# Designing a minibinder for a Paucilactobacillus DUF2969 domain-containing protein

Target sequence: MSKKDKNIEVEIAEAVKDGKQVQQVLIGKNIVGEVKNSDGKFTAILTDGEEFNVHSFDEGIEVLLQQYHLHQG

Starting binder sequence: HLFDENDSYYKIRIKIKGKSPDSIASTQKKLLERIMKFLGLSTSEYEAVLEELDEKGYTARFNGIEVFYDKNYDEEKEEYEFYSYFERIEQ

Predicted starting complex, target first:
Amino acid sequence: MSKKDKNIEVEIAEAVKDGKQVQQVLIGKNIVGEVKNSDGKFTAILTDGEEFNVHSFDEGIEVLLQQYHLHQG
Amino acid sequence: HLFDENDSYYKIRIKIKGKSPDSIASTQKKLLERIMKFLGLSTSEYEAVLEELDEKGYTARFNGIEVFYDKNYDEEKEEYEFYSYFERIEQ
Repeated sequence: MSKKDKNIEVEIAEAVKDGKQVQQVLIGKNIVGEVKNSDGKFTAILTDGEEFNVHSFDEGIEVLLQQYHLHQG
Repeated sequence: HLFDENDSYYKIRIKIKGKSPDSIASTQKKLLERIMKFLGLSTSEYEAVLEELDEKGYTARFNGIEVFYDKNYDEEKEEYEFYSYFERIEQ
């Protein structure tokens, strides 16, 4: 048995919800959050309801992954 | 950070899917860049990996890490699916 085996699976699924583009982020099978684009205003939304204003999908995903890491610690 | 420097990791898998190729390509590029830098690749090294994205399946080994990248279009779902992995192959 390995001392520490760590497999990280990230899935990002793009969808359109209520006419707005959304990118949902999962680690494993667990939803971490999503990033929504409302007419050029990007919001990263965690599953606990916390929201962050960001400037792009990639910035929002970055925020979501950073927040997930902090909750691990 | 997503990858804790105090932990060993053996495989990182990334799948990005969607109908907007420009949007998912931008997202993928940023994530791949972060992962490659955390795995010890220099800027020139990850840029070389990115330049070969249009080739058939890319596999390279660098600093004990295997990199794989594949880009697909699912005609039934009419969406792109970008898949990659980074795997540590020796301890």

All structures and binding effects described here are predicted by computation, not measured in a laboratory.

## Design 1: D4G, S8L and I16G

The starting binder is the reference. Its loop residue Asp4 grazes target Lys6 and His69, its Ser8 grazes target Lys4 and Lys6, and its first-strand Ile16 rests against target Ile12. What follows from two glycines and a leucine?

Prediction: The design is predicted to bind far worse and cannot be placed reliably on the target. Glycine at 16 removes a hydrophobic side chain and may loosen the strand, but the three mutations cannot be judged separately.

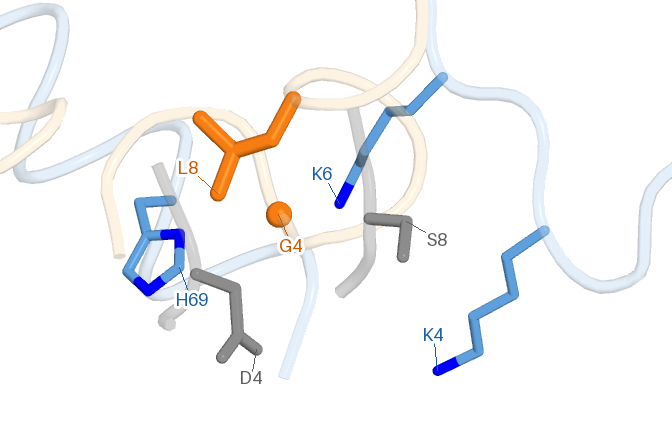
S8L and D4G, overlaid on the reference pose near target Lys4, Lys6 and His69, with old side chains gray, new ones orange and target residues blue. The close-ups each come from a single predicted structure, whose polar contacts are dashed; only those that persist from model to model count as bonds in the text.

## Design 2: S8R, Y10A and R34V

Besides Ser8, this changes binder Tyr10, a loop residue that touches target Asp5 and hydrogen-bonds backbone to backbone with target Lys6. Binder Arg34, in the first helix, has a salt bridge to target Glu62. How do arginine, alanine and valine fare?

Prediction: Worse binding is predicted, and the binder's placement is uncertain. Valine cannot keep the salt bridge, and Arg8 might be repelled by the target's lysines, though neither cause is isolated.

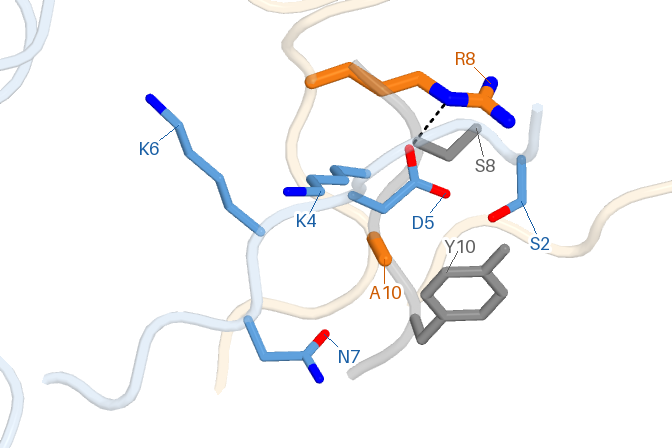
Y10A and S8R beside target Lys4, Asp5, Lys6 and Asn7.

## Design 3: Y10Q, K17R and K37T

Binder Tyr10 lies against target Asp5. On the binder's strand, Lys17 touches target Glu11 and Ala13, forms a salt bridge with Glu11, and pairs its backbone with target Ile12 and Glu14. Binder Lys37, in the first helix, has no lasting target contact. What does this combination do?

Prediction: It is predicted to bind better and becomes the reference. Gln10 gives up the Asp5 contact but keeps the backbone bond to target Lys6. Arg17 retains the salt bridge and backbone pairing with less packing, and Thr37 stays off the target. These contacts do not explain the gain or single out a mutation.

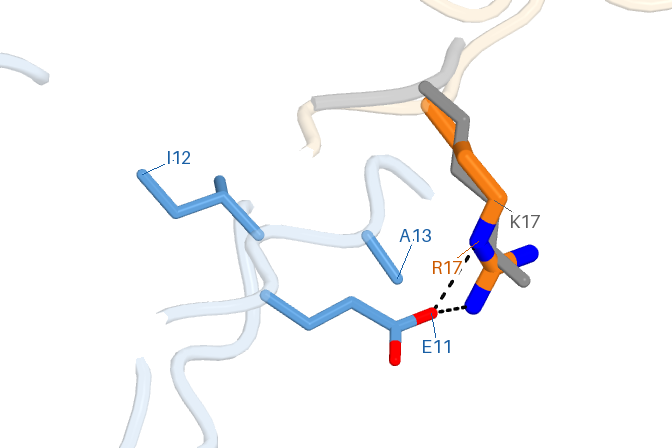
K17R beside target Glu11, Ile12 and Ala13.

## Design 4: I14L

Binder Ile14, in the pairing strand, only brushes target Val10. What happens with leucine, which has the same size but branches farther from the backbone?

Prediction: The design is predicted to bind worse, so Ile14 stays. Leu14 does make fuller contact with Val10, which leaves the loss unexplained by the contacts.

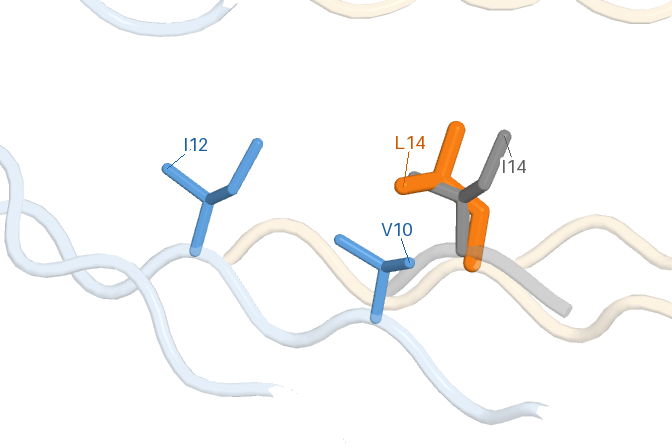
I14L near target Val10 and Ile12.

## Design 5: E52K

Binder Glu52 sits in the second helix and makes no persistent contact with the target. Does reversing its charge matter?

Prediction: Predicted binding is about the same, and the reference stands. Lys52 also stays clear of the target, which probably explains the indifference. Elsewhere, binder Ser8 gains contact with target Asp5.

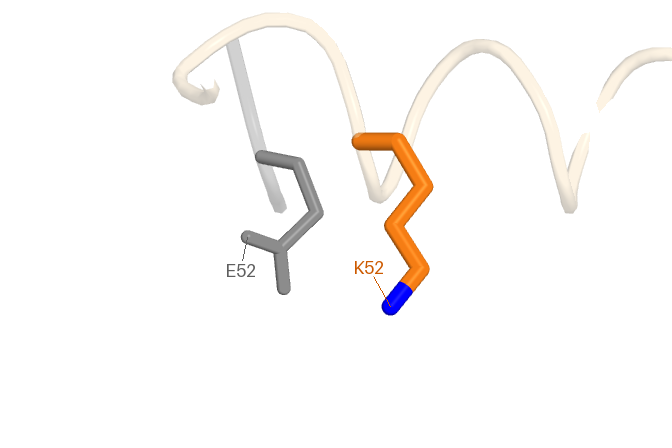
E52K, with no target residue near enough to draw.

## Design 6: T27Y

Binder Thr27, in the first helix, hydrogen-bonds to target Gln23. Tyrosine also carries a hydroxyl, but on a large aromatic ring. How does the exchange turn out?

Prediction: This design is predicted to bind far worse, with no dependable bound arrangement, and is dropped. The ring probably does not fit where the binder's helix meets the target, and its hydroxyl reaches too far to stand in for threonine's.

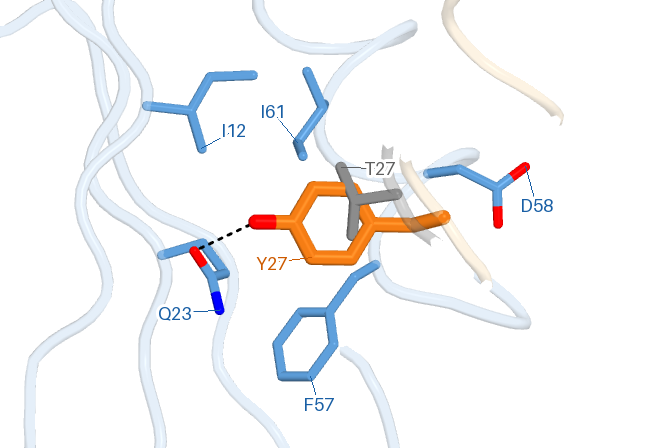
T27Y among target Ile12, Gln23, Phe57, Asp58 and Ile61.

## Design 7: L2Q, Q10E and I24K

Binder Leu2, in the opening loop, leans on Leu65 of the target's helix. Binder Gln10 bonds through its backbone to target Lys6, and helical Ile24 lies against target Glu14. What comes of a polar group at 2 and charges at 10 and 24?

Prediction: Far worse binding is predicted, and no trustworthy pose emerges. Losing two hydrophobic side chains may outweigh any attraction between the new charges and the target, but the blame cannot be divided.

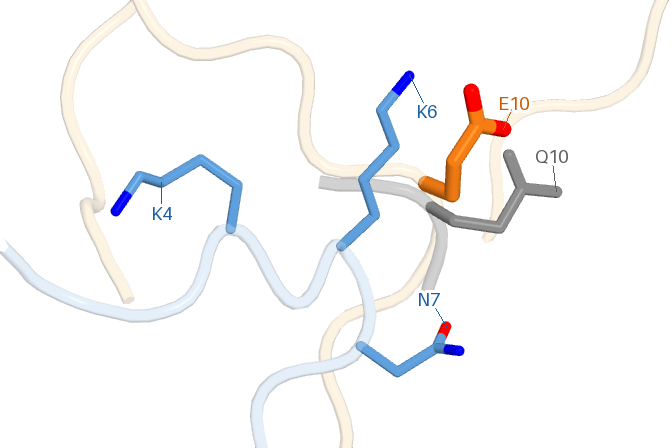
Q10E near target Lys4, Lys6 and Asn7.

## Design 8: I14V, I16K and R34M

Binder Ile14 skims target Val10, binder Ile16 sits against target Ile12, and binder Arg34 pairs with target Glu62. What is the effect of shortening the first, charging the second and neutralizing the third?

Prediction: The design is predicted to bind far worse, and its position on the target is unresolved. Lysine would bring a charge to a hydrophobic contact, while methionine cannot form the salt bridge. Either could contribute, as could the smaller Val14.

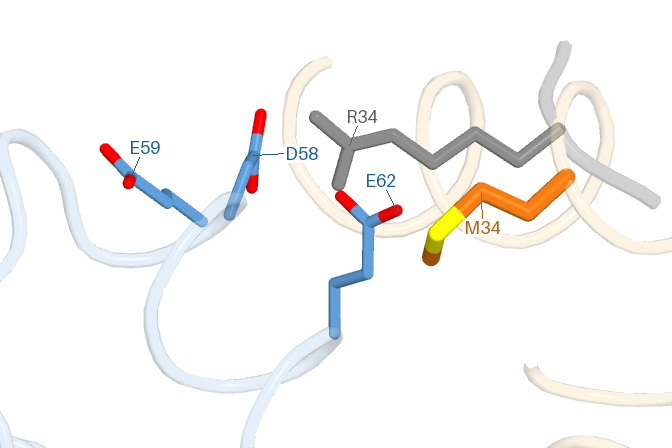
R34M near target Asp58, Glu59 and Glu62.

## Design 9: I16V

Binder Ile16 contacts target Ile12. Valine is one carbon smaller and shares the branching that suits a strand. What does this trim do on its own?

Prediction: The design is predicted to bind better and is the new reference. Val16 still touches Ile12, while binder Ile14, Arg17 and Thr27 gain packing against target Val10, Glu11 and Ile12, respectively. Binder Ser20 and Ser23 lose hydrogen bonds to target Glu14 and Gln23, respectively. The smaller side chain may let the strand and helix settle closer to the target.

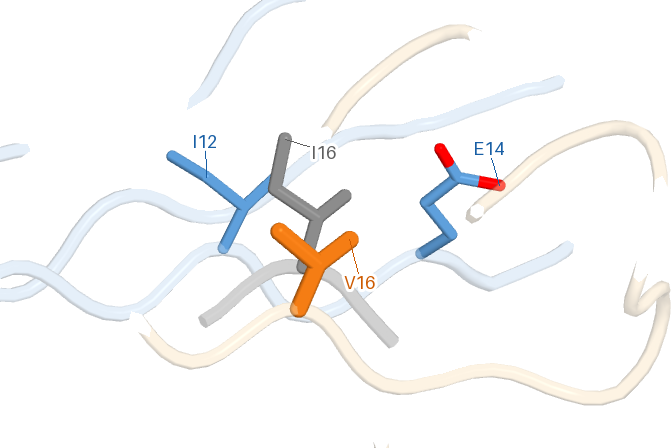
I16V beside target Ile12 and Glu14.

## Design 10: K15R

Binder Lys15 pairs its backbone with target Val10 and Ile12, and its side chain lies along target Glu11. How does arginine compare on this acidic stretch?

Prediction: It is predicted to bind worse, so lysine remains. Arg15 keeps those contacts and adds a salt bridge to target Glu9, but binder Ile14 loses its packing against target Val10. That hydrophobic contact may be worth more than the added charge pair.

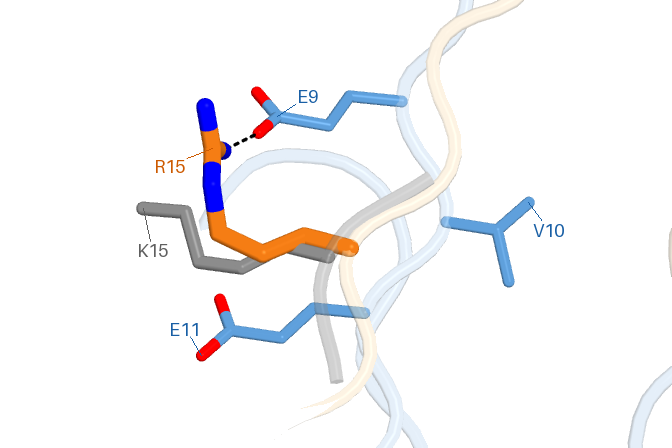
K15R beside target Glu9, Val10 and Glu11.

## Design 11: K30L

Binder Lys30, in the first helix, rests against Asp58 of the target's helix. What does leucine do here?

Prediction: Binding is predicted to be worse, and the mutation is not kept. Leu30 still touches Asp58, but offers the carboxylate neither a positive charge nor a hydrogen bond, which is the likely cost.

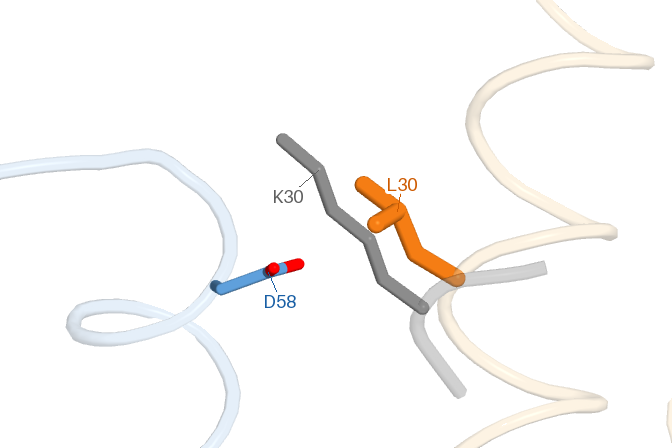
K30L next to target Asp58.

## Design 12: I14L

The reference now has Val16, and its Ile14 sits against target Val10. How does leucine at 14 fare in this setting?

Prediction: This time the design is predicted to bind better, and it becomes the reference. Leu14 keeps the Val10 contact, and the backbone of binder His1 gains a hydrogen bond to target Glu62. Only I16V distinguishes this design from design 4. Positions 14 and 16 lie on the same face of the strand, so valine may leave room that leucine needs.

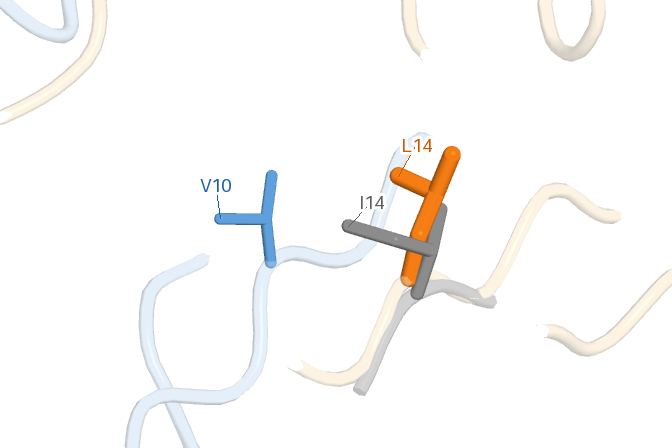
I14L next to target Val10.

## Design 13: K15R

With Leu14 in place, binder Lys15 has a salt bridge to target Glu9, along with its Glu11 contact and backbone pairing. What does arginine do now?

Prediction: Binding is predicted to be essentially unchanged, and Lys15 stays. Arg15 makes the same contacts, and the neighboring packing against target Val10 survives this time. Arginine seems to add nothing that lysine does not already supply.

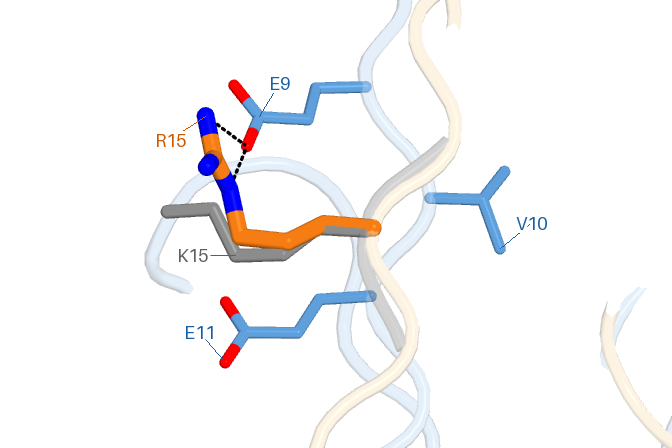
K15R alongside target Glu9, Val10 and Glu11.

## Design 14: K30S

Binder Lys30 still lies against target Asp58. What happens if a short, polar serine takes its place?

Prediction: The design is predicted to bind about as well as the reference, which is retained. Ser30 trades the packing for a hydrogen bond to Asp58. Together with K30L, this suggests that the site needs a polar partner, though not necessarily a charged one.

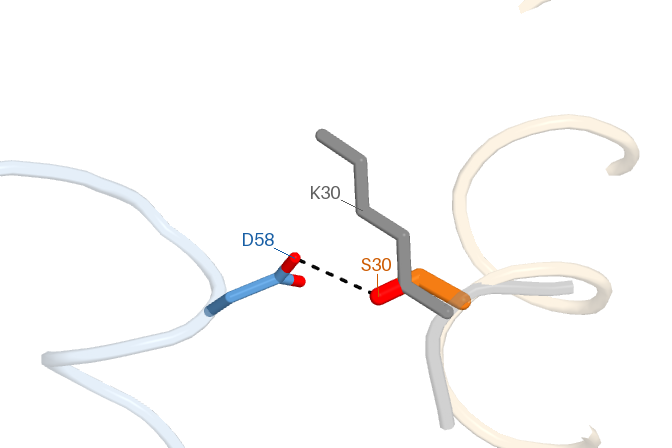
K30S next to target Asp58.

## Design 15: D4N, Y9F and V16A

In the binder's loop, Asp4 touches target His69, and Tyr9 lies against target Lys6 and Ile8. Binder Val16 contacts target Ile12. What results from removing a charge, a hydroxyl and two methyl groups?

Prediction: The design is predicted to bind far worse and is set aside. Asn4 adds a hydrogen bond to His69 and Ala16 still reaches Ile12, but Phe9 only grazes target Asp5, Lys6 and Ile8. Binder His1, Phe3 and Ser8 lose contacts with target Glu62, Val10 and Lys6, respectively, while binder Lys19 and Ser20 gain hydrogen bonds to target Glu14. The opening loop appears to loosen, though no single mutation can be held responsible.

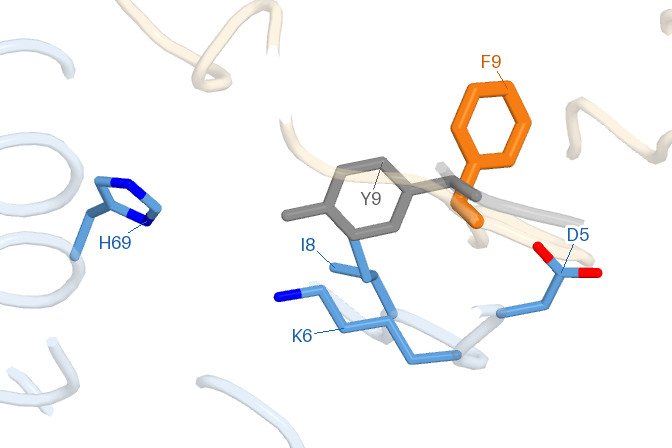
Y9F near target Asp5, Lys6, Ile8 and His69.

## Design 16: R13E

Binder Arg13 pairs its backbone with target Ile8 and Val10, and its side chain runs along target Glu9. What does a charge reversal do here?

Prediction: Worse binding is predicted, so Arg13 stays. Glu13 keeps the backbone pairing and packing but puts a negative charge close to Glu9, which probably repels it. Binder Leu2, Ser8 and Lys11 also lose hydrogen bonds to target His69, Asp5 and Lys6, respectively.

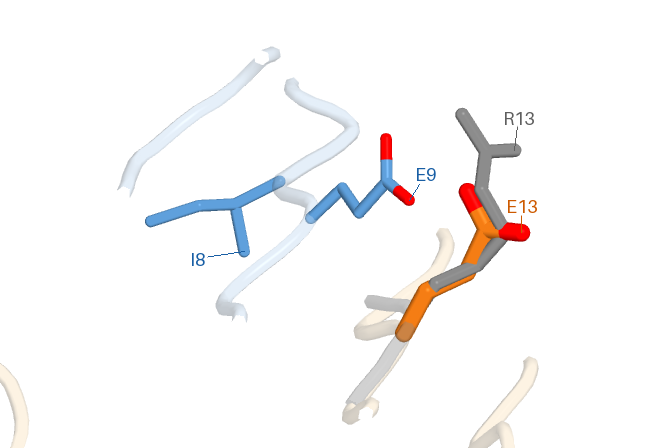
R13E beside target Ile8 and Glu9.

## The final binder

The best overall is design 12, which carries Y10Q, I14L, I16V, K17R and K37T. It is predicted to bind far better than the starting binder, with a confidently modelled interface.

Final sequence: HLFDENDSYQKIRLKVRGKSPDSIASTQKKLLERIMTFLGLSTSEYEAVLEELDEKGYTARFNGIEVFYDKNYDEEKEEYEFYSYFERIEQ

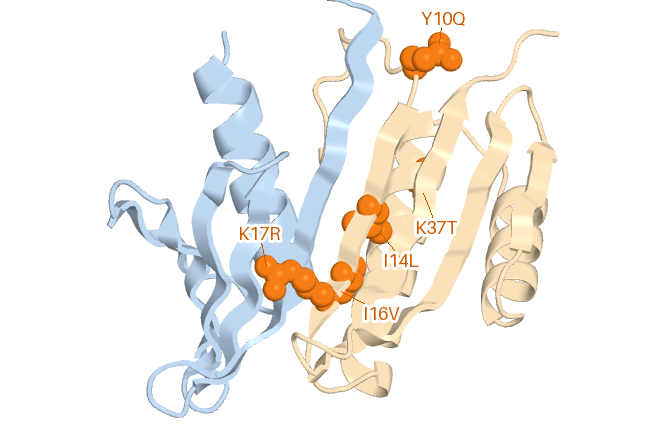
The final complex, with the target pale blue, the binder pale orange and the side chains changed from the start as orange spheres.

## What this target wants from a binder

The predictions favor a binder whose backbone pairs with the target from Lys6 to Glu14. On the hydrophobic face, binder Ile12, Leu14 and Val16 meet target Ile8, Val10 and Ile12. Fit seems to matter more than bulk, since leucine at 14 helps only alongside valine at 16. On the other face, positive side chains at binder 13, 15 and 17 suit target Glu9 and Glu11.

In the binder's helix, the predictions favor a small residue such as threonine at 27 and a polar one at 30, facing target Asp58. The best design also keeps Leu31 against target Ile12 and Arg34 paired with target Glu62. Its opening loop sets Leu2 against target Leu65, and Phe3 and Tyr9 against target Ile8.

The predictions argue against tyrosine at binder 27, leucine at 30 and an acid at 13. Glycine, alanine or lysine at 16, and the loss of Leu2, Tyr9 or Arg34, also warrant caution, though each appears only in combination with other mutations.